Researcher: The target is the ribosomal processing cysteine protease Prp from Anaerosporobacter, and the binder is an 81-residue minibinder.

Target: MTRITPIKEKNKLVGFKLDGHASFRNCGYDIVCAAISCLSINMINSLQEIAHKEVDVYQGNGFVEYRLHDKPSIQSNILLESARLGYMSIAEEYPNNIEYKRK

Starting binder: SLEEEAKEAEEELREVANKIVDTFKELGDEEAAEVQKRNYAAKEKVVRSFDTDEEKIGLAKLLKKARELFLKLLEEVKAAQ

Backbone model:
Amino acid sequence: MTRITPIKEKNKLVGFKLDGHASFRNCGYDIVCAAISCLSINMINSLQEIAHKEVDVYQGNGFVEYRLHDKPSIQSNILLESARLGYMSIAEEYPNNIEYKRK
Amino acid sequence: SLEEEAKEAEEELREVANKIVDTFKELGDEEAAEVQKRNYAAKEKVVRSFDTDEEKIGLAKLLKKARELFLKLLEEVKAAQ
């Protein structure tokens, strides 16, 4: 099971932690893992190339995390909100695979 | 057939991706439109990497649903301008 937790700074969404997700690359034949990884990678690229933000990506023992390095902007807020909606949608459809944590 | 269903699911994902690209163009952000074209190409590659039509269908539908939510948010932004 992957637990997705929003990361907030000063009550603003700045990123996500995906606990139970070893990397964005090696999902094997797990389509739910692949969907989450695709969503996450596309969001990182969009934050970098559309919102022009630096994005910190961390990998630890059994987790992956990405978050804005720079201050949020209107564009980064919209993009990150779209990611939140996407994660919640996948978690709703596959509750045994994905849990979206509000905190 | 499952093969036909997989092709249709992939086409539907493409259609949503194209609408997102067009929405950014209508907002006057050609740079964002190009980023979304590249993001779609990456999704298409991942879908094609799966061996079975059932896996391709499932993944394409999950990605499409997430992209429809993004499109709806973008349309709300456009309408507010």
């Amino acid at each position: 099971m992957t637990r997705i937790t929003p990361i907030k700074e000063k009550n603003k969404l700045v990123g996500f932690k995906l606990d139970g997700h070893a990397s964005f690359r090696n999902c094997g034949y797990d389509i739910v893992c692949a969907a989450i990884s695709c969503l996450s990678i596309n969001m990182i690229n969009s934050l970098q190339e559309i919102a022009h933000k630096e994005v910190d990506v961390y990998q630890g023992n059994g987790f992956v995390e990405y978050r804005l390095h720079d201050k949020p902007s209107i564009q980064s807020n919209i993009l990150l909100e779209s990611a939140r909606l996407g994660y919640m949608s996948i978690a709703e459809e596959y509750p045994n695979n994905i849990e979206y944590k509000r905190k | 057939s499952l093969e036909e269903e997989a092709k249709e699911a992939e086409e539907e994902l493409r259609e949503v991706a194209n609408k997102i690209v067009d929405t950014f163009k209508e907002l006057g952000d050609e740079e964002a439109a190009e980023v979304q074209k590249r993001n779609y190409a990456a999704k298409e590659k991942v879908v094609r990497s799966f061996d079975t039509d059932e896996e391709k269908i499932g993944l394409a539908k999950l990605l499409k649903k997430a992209r429809e939510l993004f499109l709806k948010l973008l349309e709300e932004v456009k309408a507010a301008q």

Structures and the direction of every binding change discussed here are computational predictions, and no measurement has confirmed them. The best design so far is "the reference", at first the starting binder. Begin with A32V. A32 is on the binder's second helix and packs against I50 of the target. Is predicted binding to the target preserved, improved, or reduced following this substitution?

Modeller: Reduced, and by a large margin in the prediction. The model no longer settles on a trustworthy placement for the binder, so V32 has no contacts worth reading. Valine is as greasy as alanine but bulkier, so a plausible inference is that there is little spare room beside I50. The reference stays as it is.

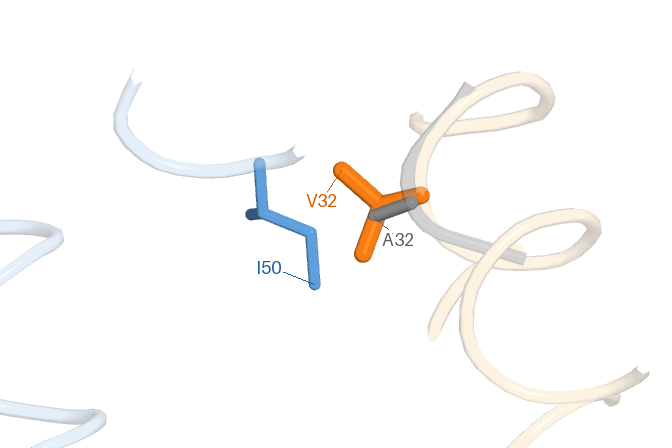
A32V in close-up, with the old side chain in gray, the new one in orange and target residue I50 in blue. The close-ups each come from a single predicted structure, whose polar contacts are dashed; the description keeps to bonds found in a majority of the models.

Researcher: Next, L62Y. L62 is on the binder's third helix and touches four target residues: A35, I90, E93 and Y94. Say whether the substitution is predicted to raise binding.

Modeller: It doesn't; it lowers predicted binding severely. Again there is no reliable pose, so the contacts of Y62 can't be described. Tyrosine is larger than leucine and carries a polar hydroxyl, and either feature could be unwelcome at a spot where leucine is already surrounded by target side chains. The reference keeps L62.

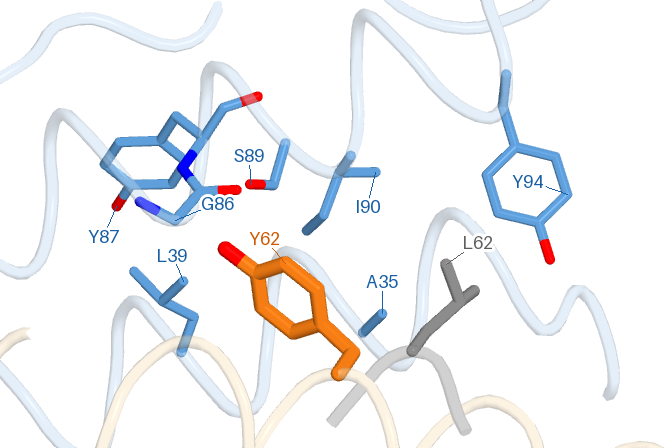
L62Y in close-up, with target residues A35, L39, G86, Y87, S89, I90 and Y94.

Researcher: Now K65L, also on the third helix. K65 packs against the target's S89 and forms a salt bridge with its E93. I'm curious, and would appreciate your insight, about whether K65L is predicted to leave the target bound more firmly than the reference does.

Modeller: No, far less firmly, according to the prediction. The variant loses its confident pose altogether. Leucine can't pair with the negative charge of E93, and it places a greasy side chain next to polar and acidic neighbours, which probably suits this edge badly. K65 stays in the reference.

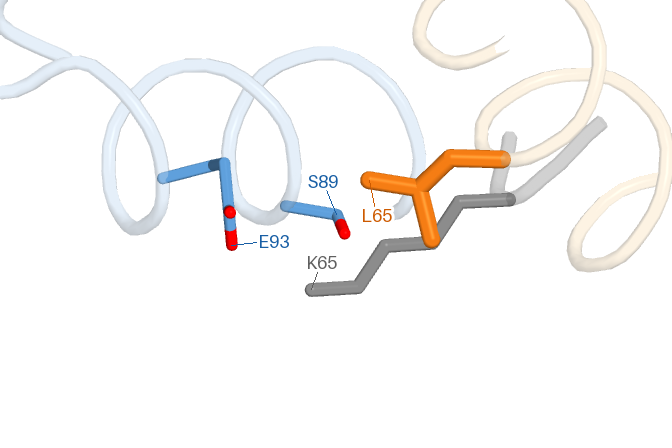
K65L in close-up, with target residues S89 and E93.

Researcher: Back to position 62, with L62V. The leucine still touches A35, I90, E93 and Y94 of the target, and this variant keeps the side chain greasy but shortens it. Is predicted binding preserved, improved, or reduced?

Modeller: Reduced, and again by a large margin in the prediction, with no dependable pose to inspect. Since valine is smaller than leucine and tyrosine is larger, the two variants together suggest that this position depends on leucine's particular size and shape, not just on being hydrophobic. That is an inference, because neither variant offers contacts to check it against. L62 remains.

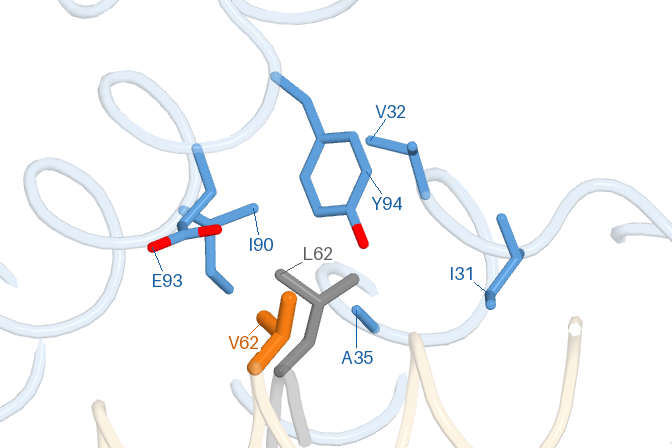
L62V in close-up, with target residues I31, V32, A35, I90, E93 and Y94.

Researcher: Consider A42S, on the second helix. A42 makes only a marginal contact with N42 of the target. Say whether A42S is predicted to raise binding.

Modeller: It doesn't; predicted binding is flat. The new serine does form a hydrogen bond to the target's N42, and the binder's N39 gains one to the backbone of that same residue. The extra polar contacts bring no predicted benefit. Perhaps they merely replace hydrogen bonds with water, a common trade at a surface. The reference keeps A42.

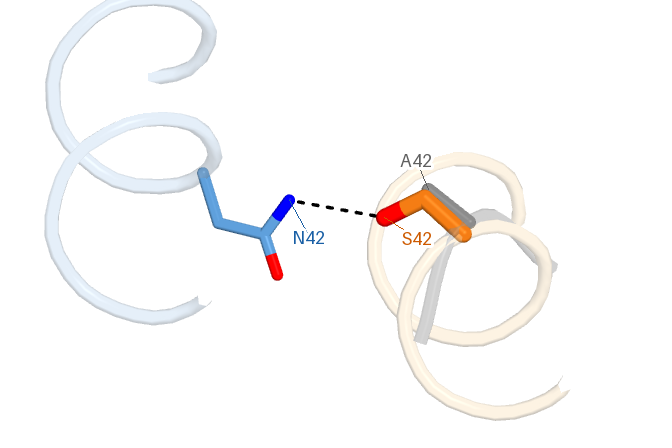
A42S in close-up, with target residue N42.

Researcher: N18D changes the first helix. N18 has no steady contact with the target. I'd like your insight on whether this variant is predicted to hold the target more firmly than the reference does.

Modeller: No, just as firmly, by the prediction. D18 has no steady target contact either. The substitution adds a negative charge, but at a position that takes no part in the modelled interface, so a flat result is unsurprising. The reference is unchanged.

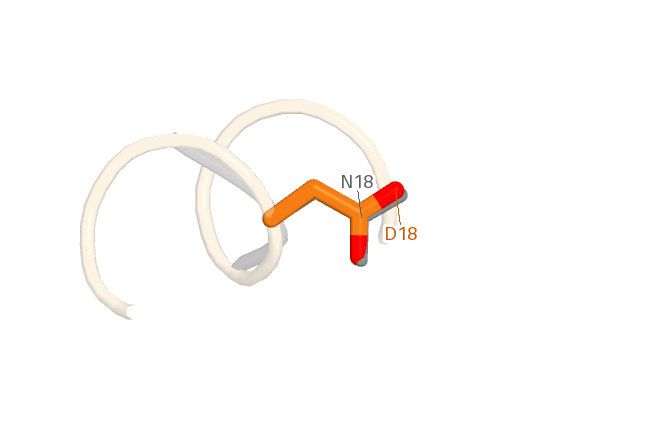
N18D in close-up, where no target residue lies close enough to be drawn.

Researcher: Return to position 65 with K65T. As before, the lysine packs against the target's S89 and pairs with its E93. Is predicted binding preserved, improved, or reduced following K65T?

Modeller: Preserved, more or less, in the prediction. T65 only grazes S89, and the salt bridge with E93 is gone. So losing that charge pair is not enough by itself to explain the collapse predicted for K65L. The greasy character of leucine is the likelier problem, since threonine is smaller and partly polar. With no predicted gain, the reference retains K65.

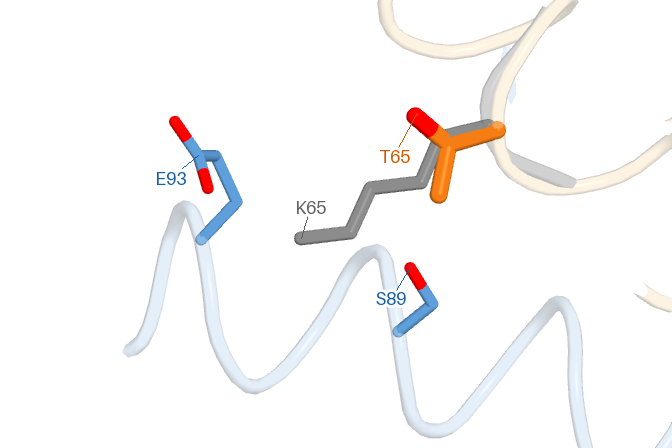
K65T in close-up, with target residues S89 and E93.

Researcher: Then E31M, near the start of the second helix. E31 sits at the margin, with only slight contact to E49 and H52 of the target. Say whether E31M is predicted to raise binding.

Modeller: It doesn't; it lowers predicted binding sharply, and the pose is no longer trusted. The contacts don't explain so large a drop, because the glutamate was doing little there. The substitution swaps a charged side chain for a greasy one, but whether that is the cause remains open. E31 stays.

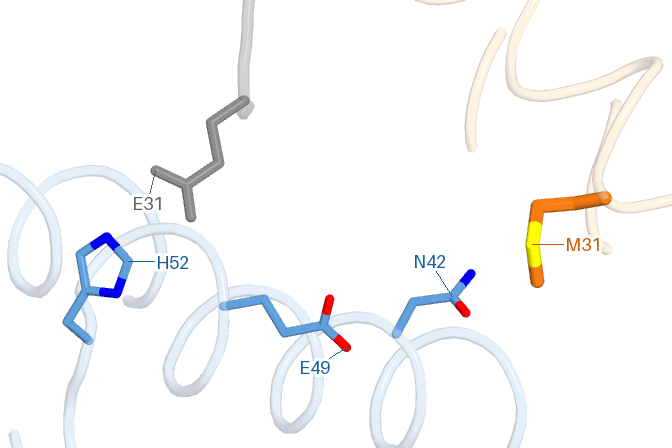
E31M in close-up, with the variant laid onto the earlier design's pose and target residues N42, E49 and H52.

Researcher: Now E55K, on the third helix. E55 packs against I31 of the target. Does the prediction have this variant binding the target more firmly than the reference?

Modeller: Yes, much more firmly, as predicted. K55 keeps the contact with I31 and also packs against the target's Y29. Lysine has a longer side chain than glutamate, and its carbon-rich stem can lie against both residues, which probably helps. The charge also flips from negative to positive, but no contact shows a partner for it. E55K is carried forward, so the reference now has K55.

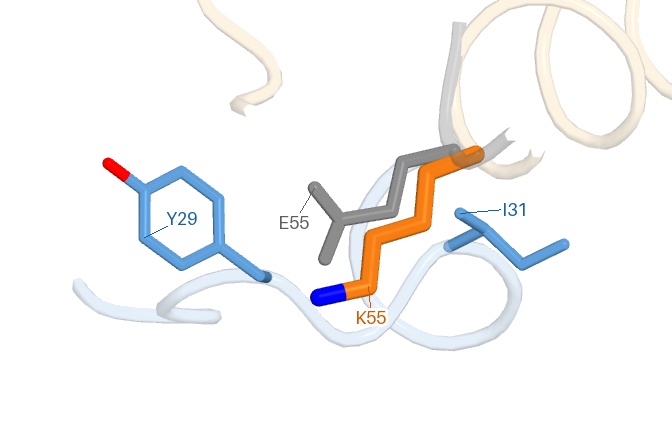
E55K in close-up, with target residues Y29 and I31.

Researcher: With K55 in place, take F50Y, in the loop between the second and third helices. F50 packs against Y29, D30, I31 and A34 of the target. Is predicted binding preserved, improved, or reduced?

Modeller: Reduced, and heavily, in the prediction. Y50 still packs against Y29, I31 and A34, and it gains a hydrogen bond to the backbone of the target's G28. However, its contact with D30 disappears, as do E31's hydrogen bond to H52 and D51's packing against Y29. The added hydroxyl seems to cost more than its hydrogen bond returns, perhaps because it disturbs a mostly greasy contact. F50 stays.

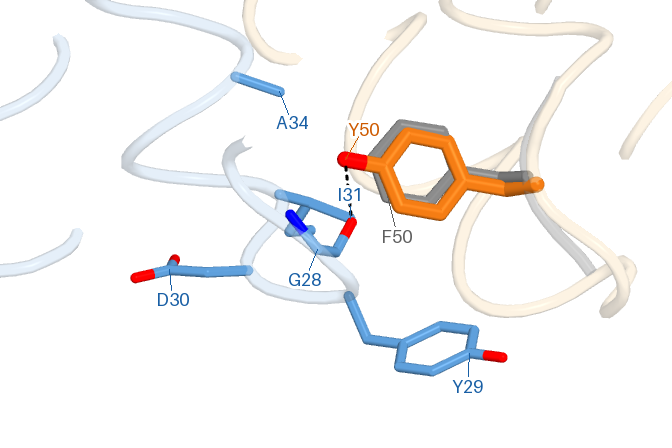
F50Y in close-up, with target residues G28, Y29, D30, I31 and A34.

Researcher: One position along in that loop is D51G. D51 packs against the target's Y29. Say whether D51G is predicted to raise binding.

Modeller: It doesn't; predicted binding is plainly lower. Glycine has no side chain to offer, and G51 makes no steady target contact. K55 also loses its packing against Y29, so that tyrosine is left with less cover from the binder, a likely reason for the drop. The reference keeps D51.

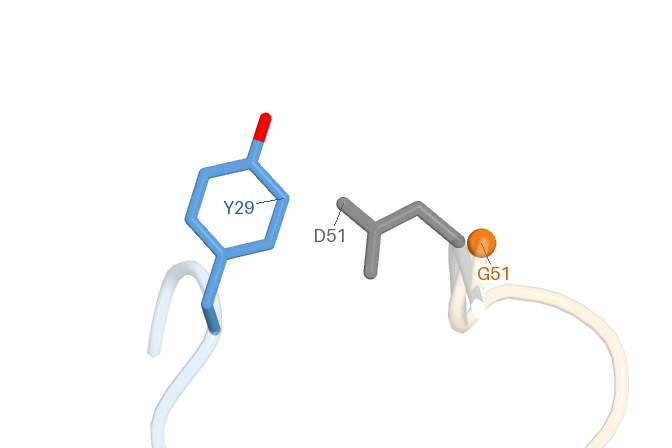
D51G in close-up, with target residue Y29.

Researcher: K43Q returns to the second helix, where K43 just brushes N42 of the target. Would you expect, from the predictions, firmer binding than the reference gives?

Modeller: Yes, more firmly; the predicted gain is clear. Q43 packs against the target's C38 and N42. Elsewhere, N39 gains a hydrogen bond to the backbone of N42, and L73 trades I78 for L85. There are losses too: E31's hydrogen bond to H52 and K65's salt bridge with E93. Glutamine is uncharged, so it may settle beside C38 more easily than lysine does. K43Q is carried forward, joining E55K in the reference.

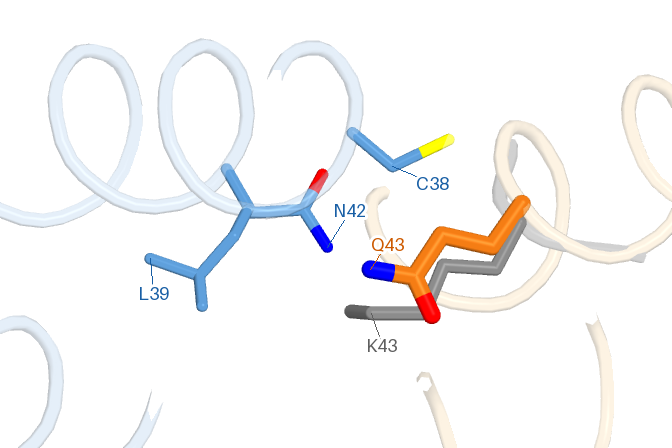
K43Q in close-up, with target residues C38, L39 and N42.

Researcher: Position 50 again, this time F50A. The phenylalanine packs against Y29, D30, I31 and A34 of the target. Is predicted binding preserved, improved, or reduced following F50A?

Modeller: Reduced, by a wide margin in the prediction. A50 is too small to keep any steady target contact, so all four are lost. Taken with F50Y, this suggests that the site needs a large aromatic side chain and also prefers one without a hydroxyl. F50 remains.

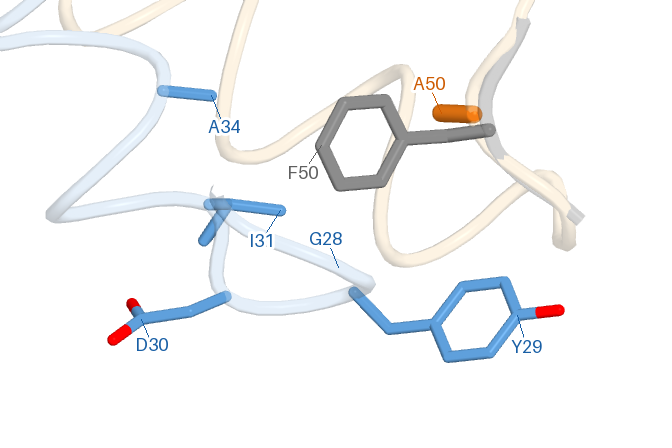
F50A in close-up, with target residues G28, Y29, D30, I31 and A34.

Researcher: E31P revisits the start of the second helix. In the current reference, E31 has only faint contact with the target's E49 and H52. Say whether E31P is predicted to raise binding.

Modeller: It doesn't; binding is predicted to be about level. P31 has no steady contact with the target, so the little that E31 contributed appears dispensable. Proline is often awkward within a helix, but it is better tolerated near a helix's beginning, which may be why it does no predicted harm here. The reference keeps E31.

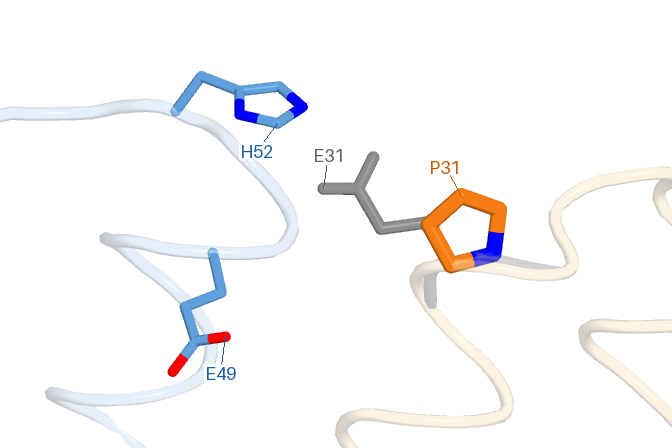
E31P in close-up, with target residues E49 and H52.

Researcher: A42Q is a second variant at position 42. In the current reference, A42 has no steady target contact. Is the target predicted to be bound more firmly than by the reference?

Modeller: Yes, more firmly, with a clear predicted gain. Yet Q42 makes no steady target contact itself. The changes are in its neighbours: E31 regains its hydrogen bond to H52, Q36 packs against I50, and N39 bonds to N42 but gives up its bonds to S46 and to the backbone of N42. Q43 also stops packing against N42. These mixed changes don't clearly explain the gain. A42Q is carried forward.

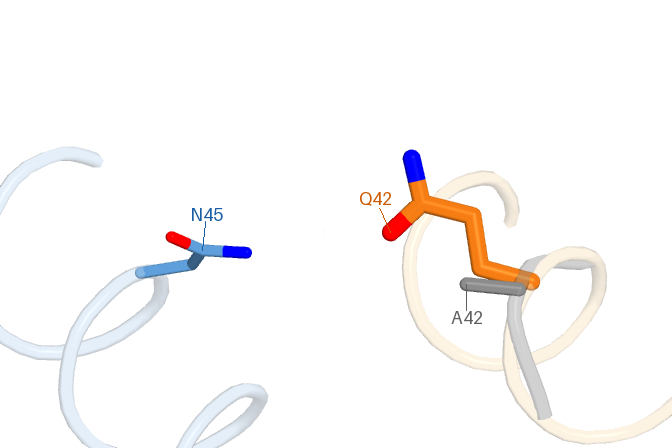
A42Q in close-up, with target residue N45.

Researcher: Now E31R. With Q42 present, E31 hydrogen-bonds to H52 of the target. Is predicted binding preserved, improved, or reduced?

Modeller: Preserved, roughly, in the prediction. R31 loses the bond to H52 and only skims E49, despite the opposite charges. Meanwhile N39 gains a hydrogen bond to S46, and Q43 packs against N42 again. These shifts may offset one another. The reference keeps E31.

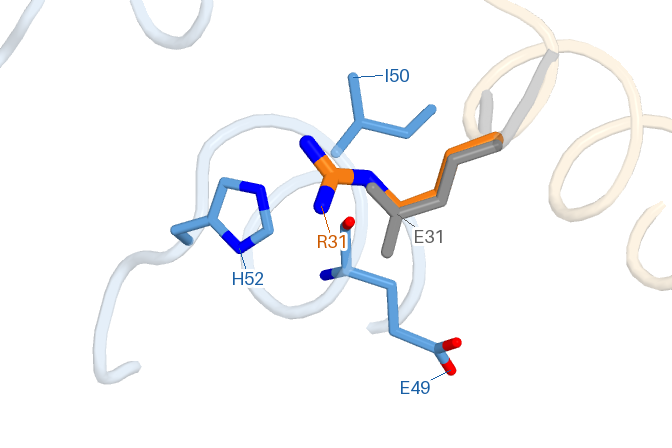
E31R in close-up, with target residues E49, I50 and H52.

Researcher: Which design is the overall best, then?

Modeller: The one carrying E55K+K43Q+A42Q, which is predicted to bind far better than the starting binder.

Final binder: SLEEEAKEAEEELREVANKIVDTFKELGDEEAAEVQKRNYAQQEKVVRSFDTDEKKIGLAKLLKKARELFLKLLEEVKAAQ

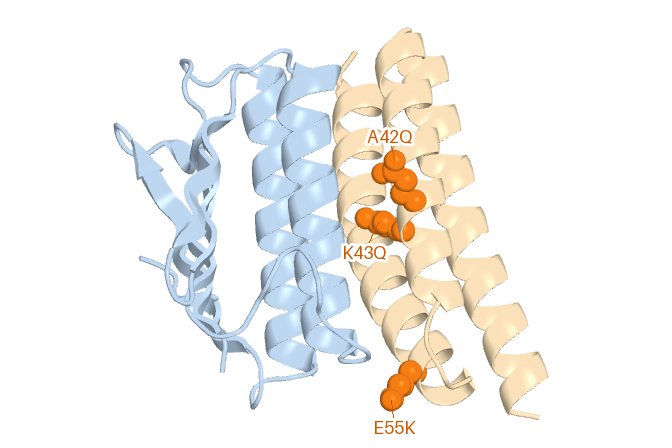
The whole final complex, with the target in pale blue, the binder in pale orange and the side chains that differ from the start as orange spheres.

Researcher: What does this target want from a binder?

Modeller: The predictions favor a greasy core with selective polar contacts around it. F50 is central: it covers the target's Y29, D30, I31 and A34, and both a hydroxyl and a cut to alanine are predicted to hurt badly. L62 should stay leucine, as neither valine nor tyrosine is tolerated. On the third helix, L59, L63, L69, F70, L73 and V77 extend the greasy contact, though none of them is tested here.

Beside that core, position 55 favors lysine over glutamate, and D51 is worth keeping for its contact with Y29. On the second helix, position 32 favors a small alanine, and position 43 favors uncharged glutamine over lysine. Position 42 favors glutamine, for reasons the contacts leave unclear, while serine there gains nothing despite its new hydrogen bond. V35, Q36, R38, N39 and V46 also touch the target, but no substitution tests them.

At the edges, avoid adding grease. Position 65 tolerates threonine but not leucine, and position 31 tolerates proline and arginine but not methionine, although those three were compared against different references. A new hydrogen bond alone is a poor guide: A42S and F50Y each gain one, and neither is predicted to improve binding.